An aspartate sits on a helix of the bacterial PqqA binding protein, with another aspartate next door and a valine and a methionine one turn away on either side. This mix of charged and oily surface is part of our target, and the binder is a 116-residue nanobody.

Target sequence: MRAEETDVPRLPRGVKLKYDQVRERHVLLAPERAFDIDETAAAVLELVDGQRTCGQIVDALALRFDEKREVIADDVRDMIGDLIARRVIER

Starting nanobody: QLQLVESGGGLVQAGGSLRLSCTASGSTRKMGWFRQGPGKEREFVAYIYRGGAIPYYADSVKGRFTISRDNAKNTLYLQMNSLKSEDTAVYYCAAESSDSSGEVVWGKGTRVTVSS

Predicted structure:
Amino acid sequence: MRAEETDVPRLPRGVKLKYDQVRERHVLLAPERAFDIDETAAAVLELVDGQRTCGQIVDALALRFDEKREVIADDVRDMIGDLIARRVIER
Amino acid sequence: QLQLVESGGGLVQAGGSLRLSCTASGSTRKMGWFRQGPGKEREFVAYIYRGGAIPYYADSVKGRFTISRDNAKNTLYLQMNSLKSEDTAVYYCAAESSDSSGEVVWGKGTRVTVSS
């Protein structure tokens, strides 16, 4: 399953992305648990706000990683699709 | 049918480096490496999405291993640096098929032995 560039992903209610200063990594906090995430997934999730489209997230990350948009789009669409399938994010 | 062939395993001293390769017979979505040490369950090592820009690593290898892929060659790589004895394992390549089934295909593995 892949996300479409017109999708508008969002964090589920009660889910927050936080930086853990002690572990020096991002965590995803849910009402009943916390998830460790890698910093690449964190970079995508920092842009998931329920307002940016997947295409806008791709544009921002292509600039950040100084990489061809096509390459970033393939990766971001697959990653967002995986996160939706795992119920980490919605849409 | 998609087939995966690993190579590059061998004997190396602790602190050393090895580069593993995995060649796929066709197009793949995400690809990854798993490993199984003696008497242990298979564990995740790293994976990378099709575009090759966004890798993901297990905590135990982060900073020491680098996954990459060359889609023109249908080849996945794992650069392993600063090897430790606990990295001793059979390393397996895995890939999601590009077809609608999304089936995960596994290679036969390549052995890595890290000696002290």

All the structures and binding outcomes here are computed, not measured. Residues are numbered sequentially along each chain, not by an antibody scheme. Each variant is made from, and compared with, the best design so far, called the reference. The first reference is the starting nanobody, which has no reliable predicted position on the target.

What do K30R, in the binder's CDR1 loop, and R50Y, in its CDR2 loop, do together?

Result: The variant ranks worse. One mutation keeps a positive charge and the other trades one for an aromatic ring. Neither design can be placed with confidence, so contacts cannot explain the drop.

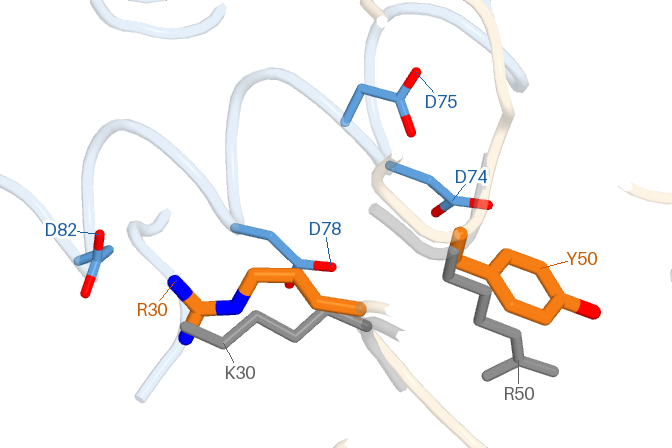
K30R and R50Y, with old side chains in gray, new ones in orange, and target Asp74, Asp75, Asp78 and Asp82 in blue. Here and below, any dashes link polar atoms that lie close in one sampled model; some don't hold up in repeat predictions, and the text doesn't count them.

How about R50H with A53I, both in CDR2?

Result: Predicted binding is far stronger, and this becomes the reference. A well-defined complex appears, in which binder His50 lies against target Asp74 and hydrogen bonds to it, while binder Ile53 meets target Ile72 and Asp75. Both new residues also make backbone hydrogen bonds to Asp75. A polar group for the acid and a larger hydrophobe for Ile72 plausibly suit this helix, but their contributions cannot be separated.

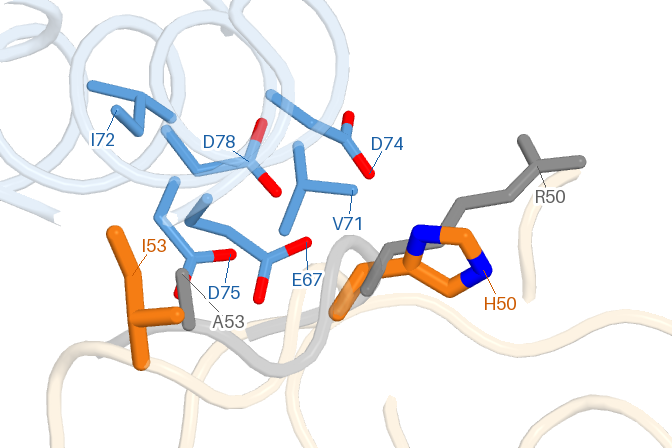
R50H and A53I near target Val71, Ile72, Asp74 and Asp75.

What happens when G51A adds a methyl group to the same loop?

Result: It ranks worse. Binder Ala51 keeps the glycine's backbone hydrogen bond to target Asp75 and gains contact with Val71. However, binder Ile54 loses its contact with target Ala41 and its backbone bond to Asp75, and binder Tyr49 no longer rests against target Asp82. Even a small side chain seems to shift how the loop sits.

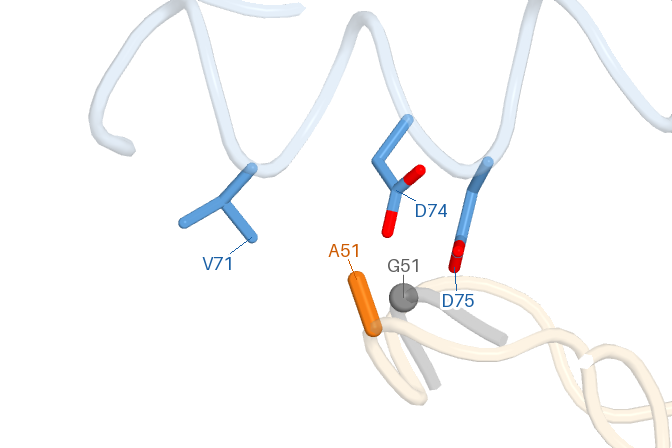
G51A beside target Val71, Asp74 and Asp75.

What about I53L in CDR2, together with E103F in CDR3?

Result: The pair ranks better, and both mutations carry forward. Binder Leu53 still touches target Ile72 and bonds to Asp75 through the backbone. It trades packing against Asp75 for Glu67 and Val71, and adds a backbone bond to target Thr40. Elsewhere, binder Tyr47 gains a hydrogen bond to target Arg86. Binder position 103 has no consistent contact before or after, which makes leucine the likelier cause, though no variant isolates it.

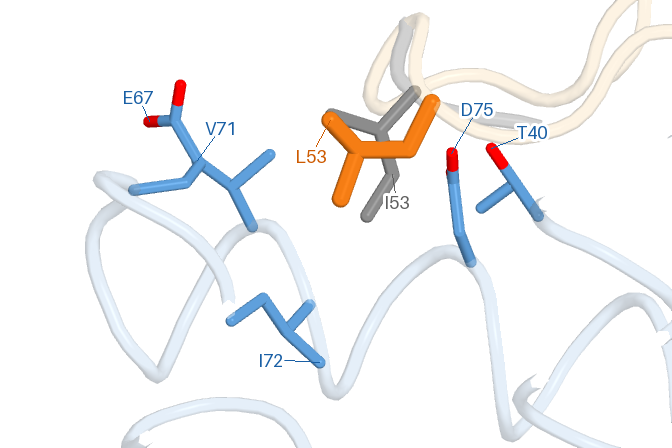
I53L among target Thr40, Glu67, Val71, Ile72 and Asp75.

How does P55T, toward the end of CDR2, fare?

Result: Predicted binding is stronger, so the threonine joins the reference. Binder Pro55 leaned against target Asp38, whereas Thr55 makes a backbone hydrogen bond to target Thr40. Binder Leu53 reaches target Phe65, binder Tyr57 gains a backbone bond to Asp38, and binder Asp59 forms a salt bridge with target Arg25. Leu53's links to Thr40 and Glu67 go, as does Tyr47's to Arg86. Replacing proline frees a backbone NH and loosens the chain, which may let this stretch settle.

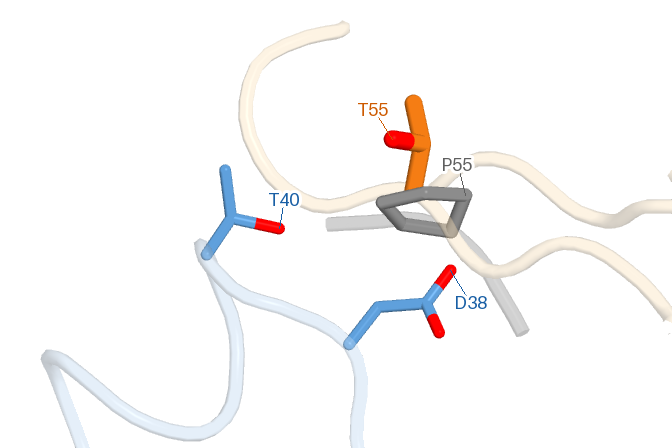
P55T next to target Asp38 and Thr40.

What comes of pairing R29K in CDR1 with G51F?

Result: This variant ranks far worse. In the reference, binder Arg29 forms salt bridges with target Asp74 and Asp78, and binder Gly51 bonds to Asp75. The variant has no dependable placement. Given the alanine result, a ring at 51 is a reasonable suspect, but the lysine may contribute.

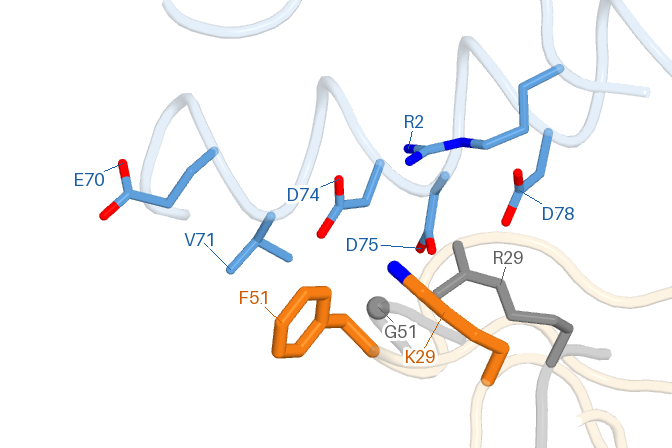
R29K and G51F with target Val71, Asp74, Asp75 and Asp78.

What if G51R and Y56D bring new charges to the CDR2 region?

Result: Predicted binding is far weaker. Binder Arg51 keeps the backbone bond to target Asp75 and adds a salt bridge with Asp74, but binder Leu53 and Ile54 lose target Phe65 and Ala41, respectively. Binder Tyr56 had lain along the target strand from Asp36 to Asp38, and Asp56 instead puts a negative charge near Asp38. Either mutation could outweigh the new salt bridge.

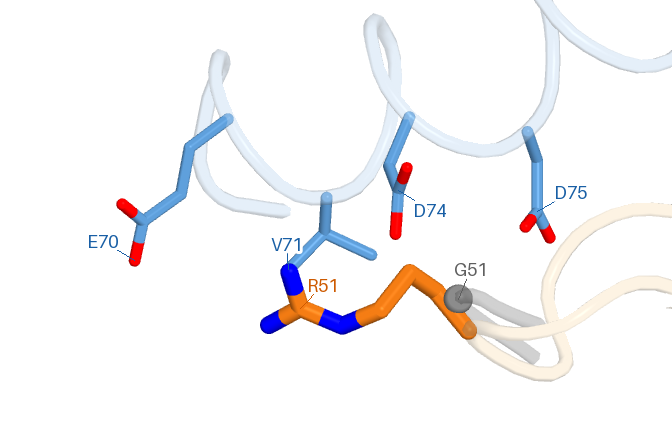
G51R near target Glu70, Val71, Asp74 and Asp75.

How does the binder respond to H50R with L53G?

Result: It ranks far worse, and its position on the target becomes uncertain. The mutations remove the histidine that bonded to target Asp74 and the leucine that covered target Phe65 and Ile72. The loop now resembles the starting one, suggesting that a positive charge at binder position 50 is not enough for this acidic helix.

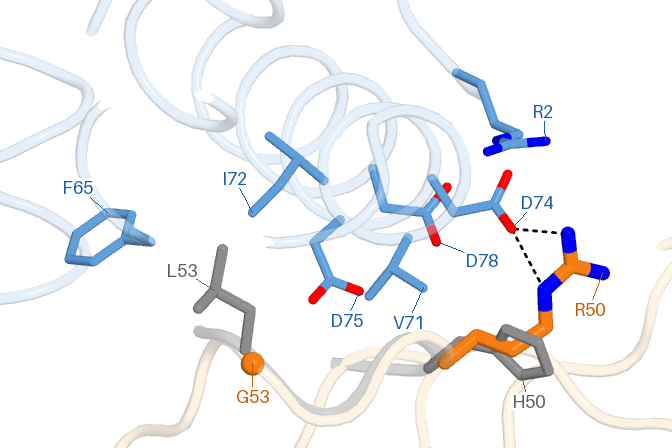
H50R and L53G with target Phe65, Ile72, Asp74 and Asp75.

Where do R29W and G51I leave the design?

Result: Predicted binding is much weaker, with no trustworthy complex to inspect. Tryptophan cannot reproduce binder Arg29's salt bridges to target Asp74 and Asp78, and isoleucine puts a branched side chain where glycine approached target Asp75. Both are plausible causes.

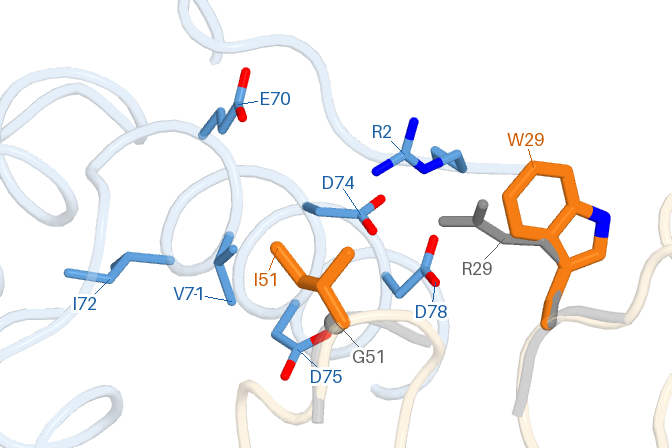
R29W and G51I, laid onto the reference's pose, near target Val71, Asp74, Asp75 and Asp78.

What does G51R do alongside another CDR2 mutation, I54N?

Result: The combination ranks far worse. Binder Ile54 normally nestles against target Ala41, Asp75 and Met79, a largely nonpolar spot that probably suits asparagine poorly. With Gly51 also replaced and the variant's placement unresolved, the loss cannot be assigned to either mutation.

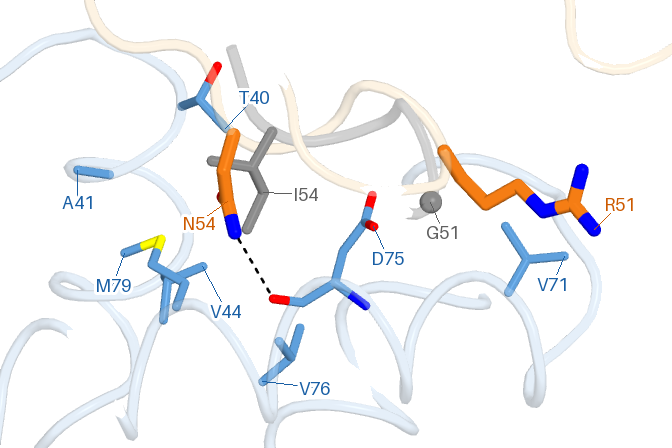
G51R and I54N with target Ala41, Val71, Asp75 and Met79.

What is the effect of T55K on its own?

Result: Predicted binding is weaker. A lysine near target Asp38 might be expected to pair with it, but binder Lys55 only grazes it and lacks threonine's backbone bond to target Thr40. Asp38 also loses its backbone bond with binder Tyr57 and its salt bridge with binder Lys62. Threonine's advantage therefore seems to involve more than the absence of proline, perhaps its compact shape.

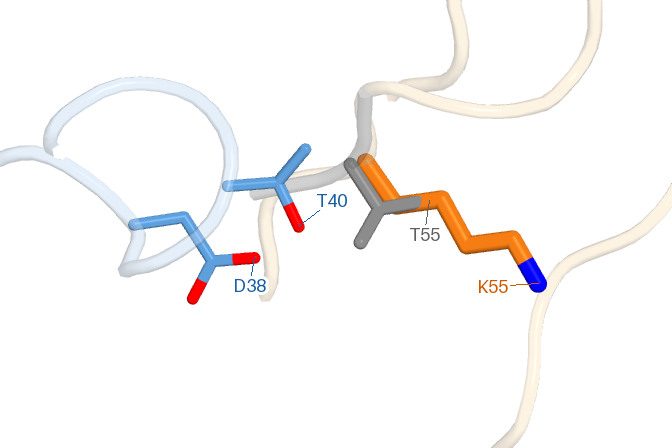
T55K beside target Asp38 and Thr40.

And G52R, at the second glycine of CDR2?

Result: The variant ranks worse. Binder Arg52 retains the backbone bond to target Asp75 but finds no salt bridge, and binder Tyr56 loses touch with target Ile37. These small changes explain little, though the loop may benefit from glycine's flexibility.

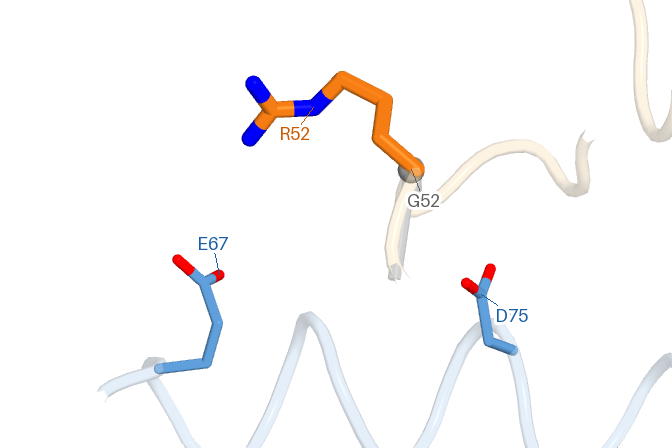
G52R with target Glu67 and Asp75.

What does G51H do as a single mutation?

Result: Predicted binding is far weaker. Binder His51 keeps the backbone bond, touches target Val71, Asp74 and Asp75, and hydrogen bonds to Asp74. Its neighbours rearrange, however. Despite some new contacts, binder His50 loses its bond to Asp74, Leu53 leaves target Phe65, and binder Ile54 loses its backbone bond to Asp75. As with alanine, a side chain here appears to gain contacts at the expense of the loop's overall fit.

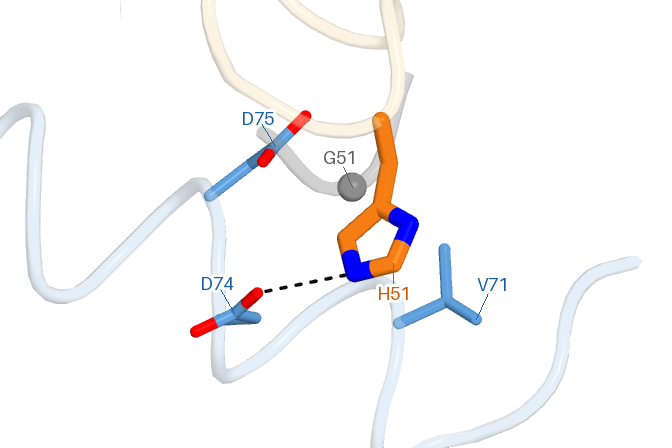
G51H next to target Val71, Asp74 and Asp75.

How does swapping one isomer for another, I54L, turn out?

Result: It ranks far worse. Binder Leu54 keeps its contacts with target Asp75 and Met79, backbone bond included, but exchanges target Ala41 for Thr40, Val44 and Val76. The contacts alone do not account for so large a drop. Since size and hydrophobicity hardly change, isoleucine's branch next to the backbone may be what matters.

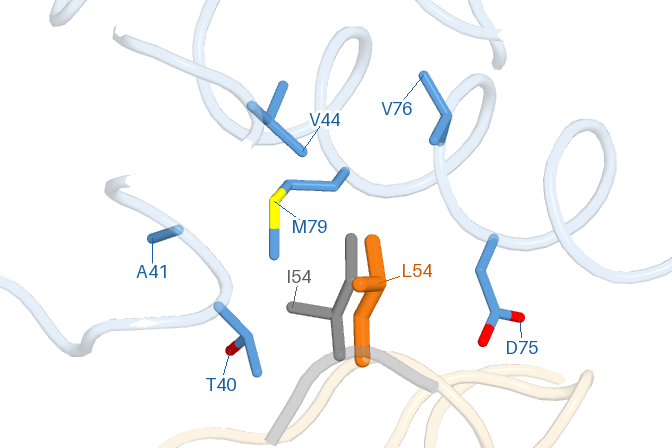
I54L among target Thr40, Ala41, Val44, Asp75, Val76 and Met79.

What about changing adjacent residues with L53Y and I54T?

Result: Much weaker binding is predicted. Binder Tyr53 still reaches target Phe65 and Ile72. Binder Thr54 keeps target Met79 and adds a hydrogen bond to Asp75, but trades Ala41 for Thr40. The backbone bonds from binder Gly52 to Asp75 and binder Thr55 to Thr40 disappear. Threonine branches like isoleucine but may be too small and polar, or the tyrosine may be too bulky.

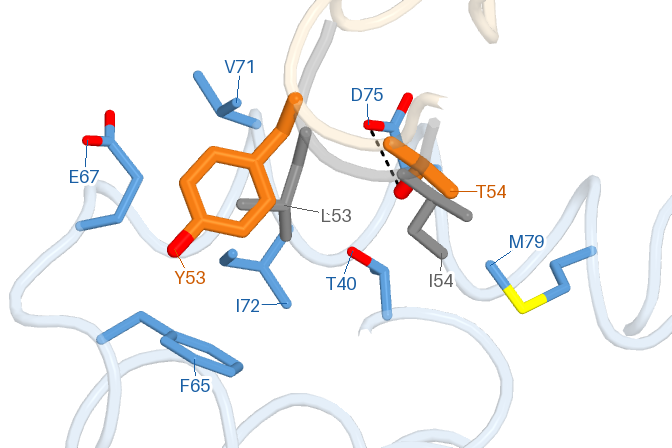
L53Y and I54T with target Thr40, Phe65, Ile72, Asp75 and Met79.

What follows from G52H combined with Y56L?

Result: This pair ranks far worse. Binder His52 keeps the backbone bond to target Asp75 and touches Val71. Binder Leu56 reaches only target Ile37, whereas tyrosine spanned Asp36 to Asp38 and hydrogen bonded to the backbone of Asp36. Binder Thr55 and Tyr57 lose their backbone bonds too, although Thr55 gains a hydrogen bond to Asp38. A looser hold on the strand probably adds to the cost of replacing glycine.

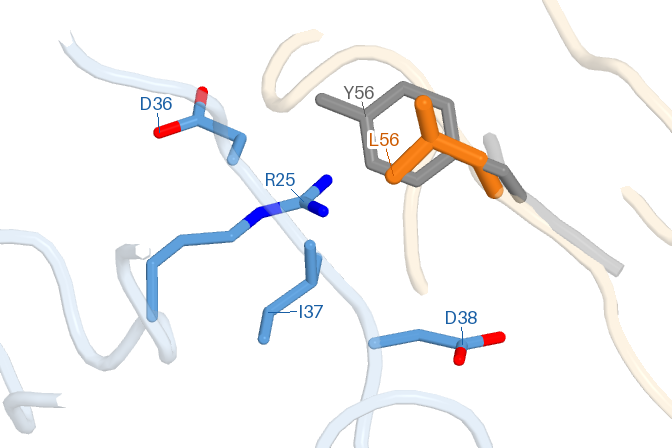
Y56L beside target Arg25, Asp36, Ile37 and Asp38.

What happens when Y49F removes a hydroxyl at the start of CDR2?

Result: Predicted binding is weaker. The ring of binder Phe49 still lies against target Asp75, Asp78 and Met79, but both the hydrogen bond and the packing with Asp82 are gone. New bonds from binder Tyr56 and Tyr57 to target Arg25 do not make up the difference, suggesting that the hydroxyl does useful work.

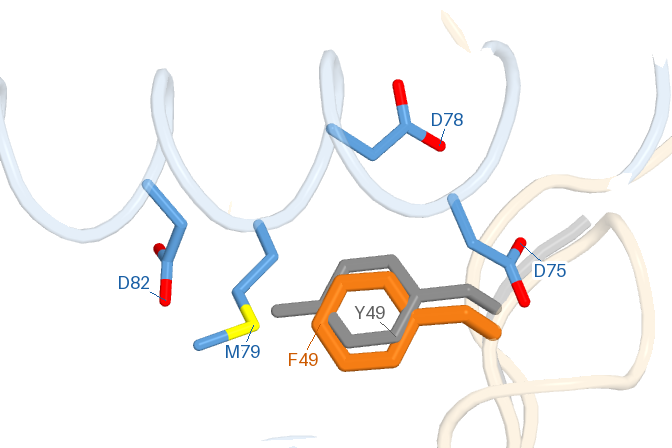
Y49F with target Asp75, Asp78, Met79 and Asp82.

The best design overall is the reference established by P55T. It carries R50H, A53L, P55T and E103F relative to the start, ranks far better than the start, and has a confidently predicted interface.

Final sequence: QLQLVESGGGLVQAGGSLRLSCTASGSTRKMGWFRQGPGKEREFVAYIYHGGLITYYADSVKGRFTISRDNAKNTLYLQMNSLKSEDTAVYYCAAESSDSSGFVVWGKGTRVTVSS

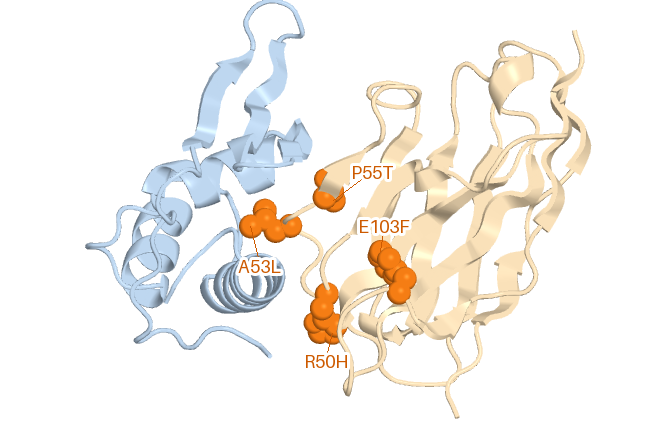
The whole final complex, with the target in pale blue, the binder in pale orange, and side chains that differ from the start as orange spheres.

The predictions favor a binder that fits its CDR2 loop around target Asp75, with backbone hydrogen bonds from binder positions 51 to 54. Glycine is preferred at 51 and 52. Binder position 53 suits a hydrophobe such as leucine against target Phe65 and Ile72, and position 54 suits isoleucine specifically, against target Ala41 and Met79.

Around that core, the favored design meets the helix's other acids with hydrogen bond donors and positive charges: binder His50 and Arg29 for target Asp74, Arg29 again for Asp78, and binder Tyr49 and Lys30 for target Asp82. Along the target stretch from Asp36 to Thr40, the predictions favor a compact threonine at binder position 55 and a tyrosine at 56. Binder positions 29, 30, 50, 53 and 56 were only changed in pairs, so those preferences are less certain, and Phe103 has no demonstrated role.

The changes to avoid, by these predictions, are side chains at binder positions 51 and 52, a reshaped or polar residue at 54, proline or lysine at 55, and the loss of the tyrosine at 49 or 56. Adding positive charge simply because the site is acidic is not favored either, and new contacts seem to be worth little when they disturb the fit of the rest of the loop.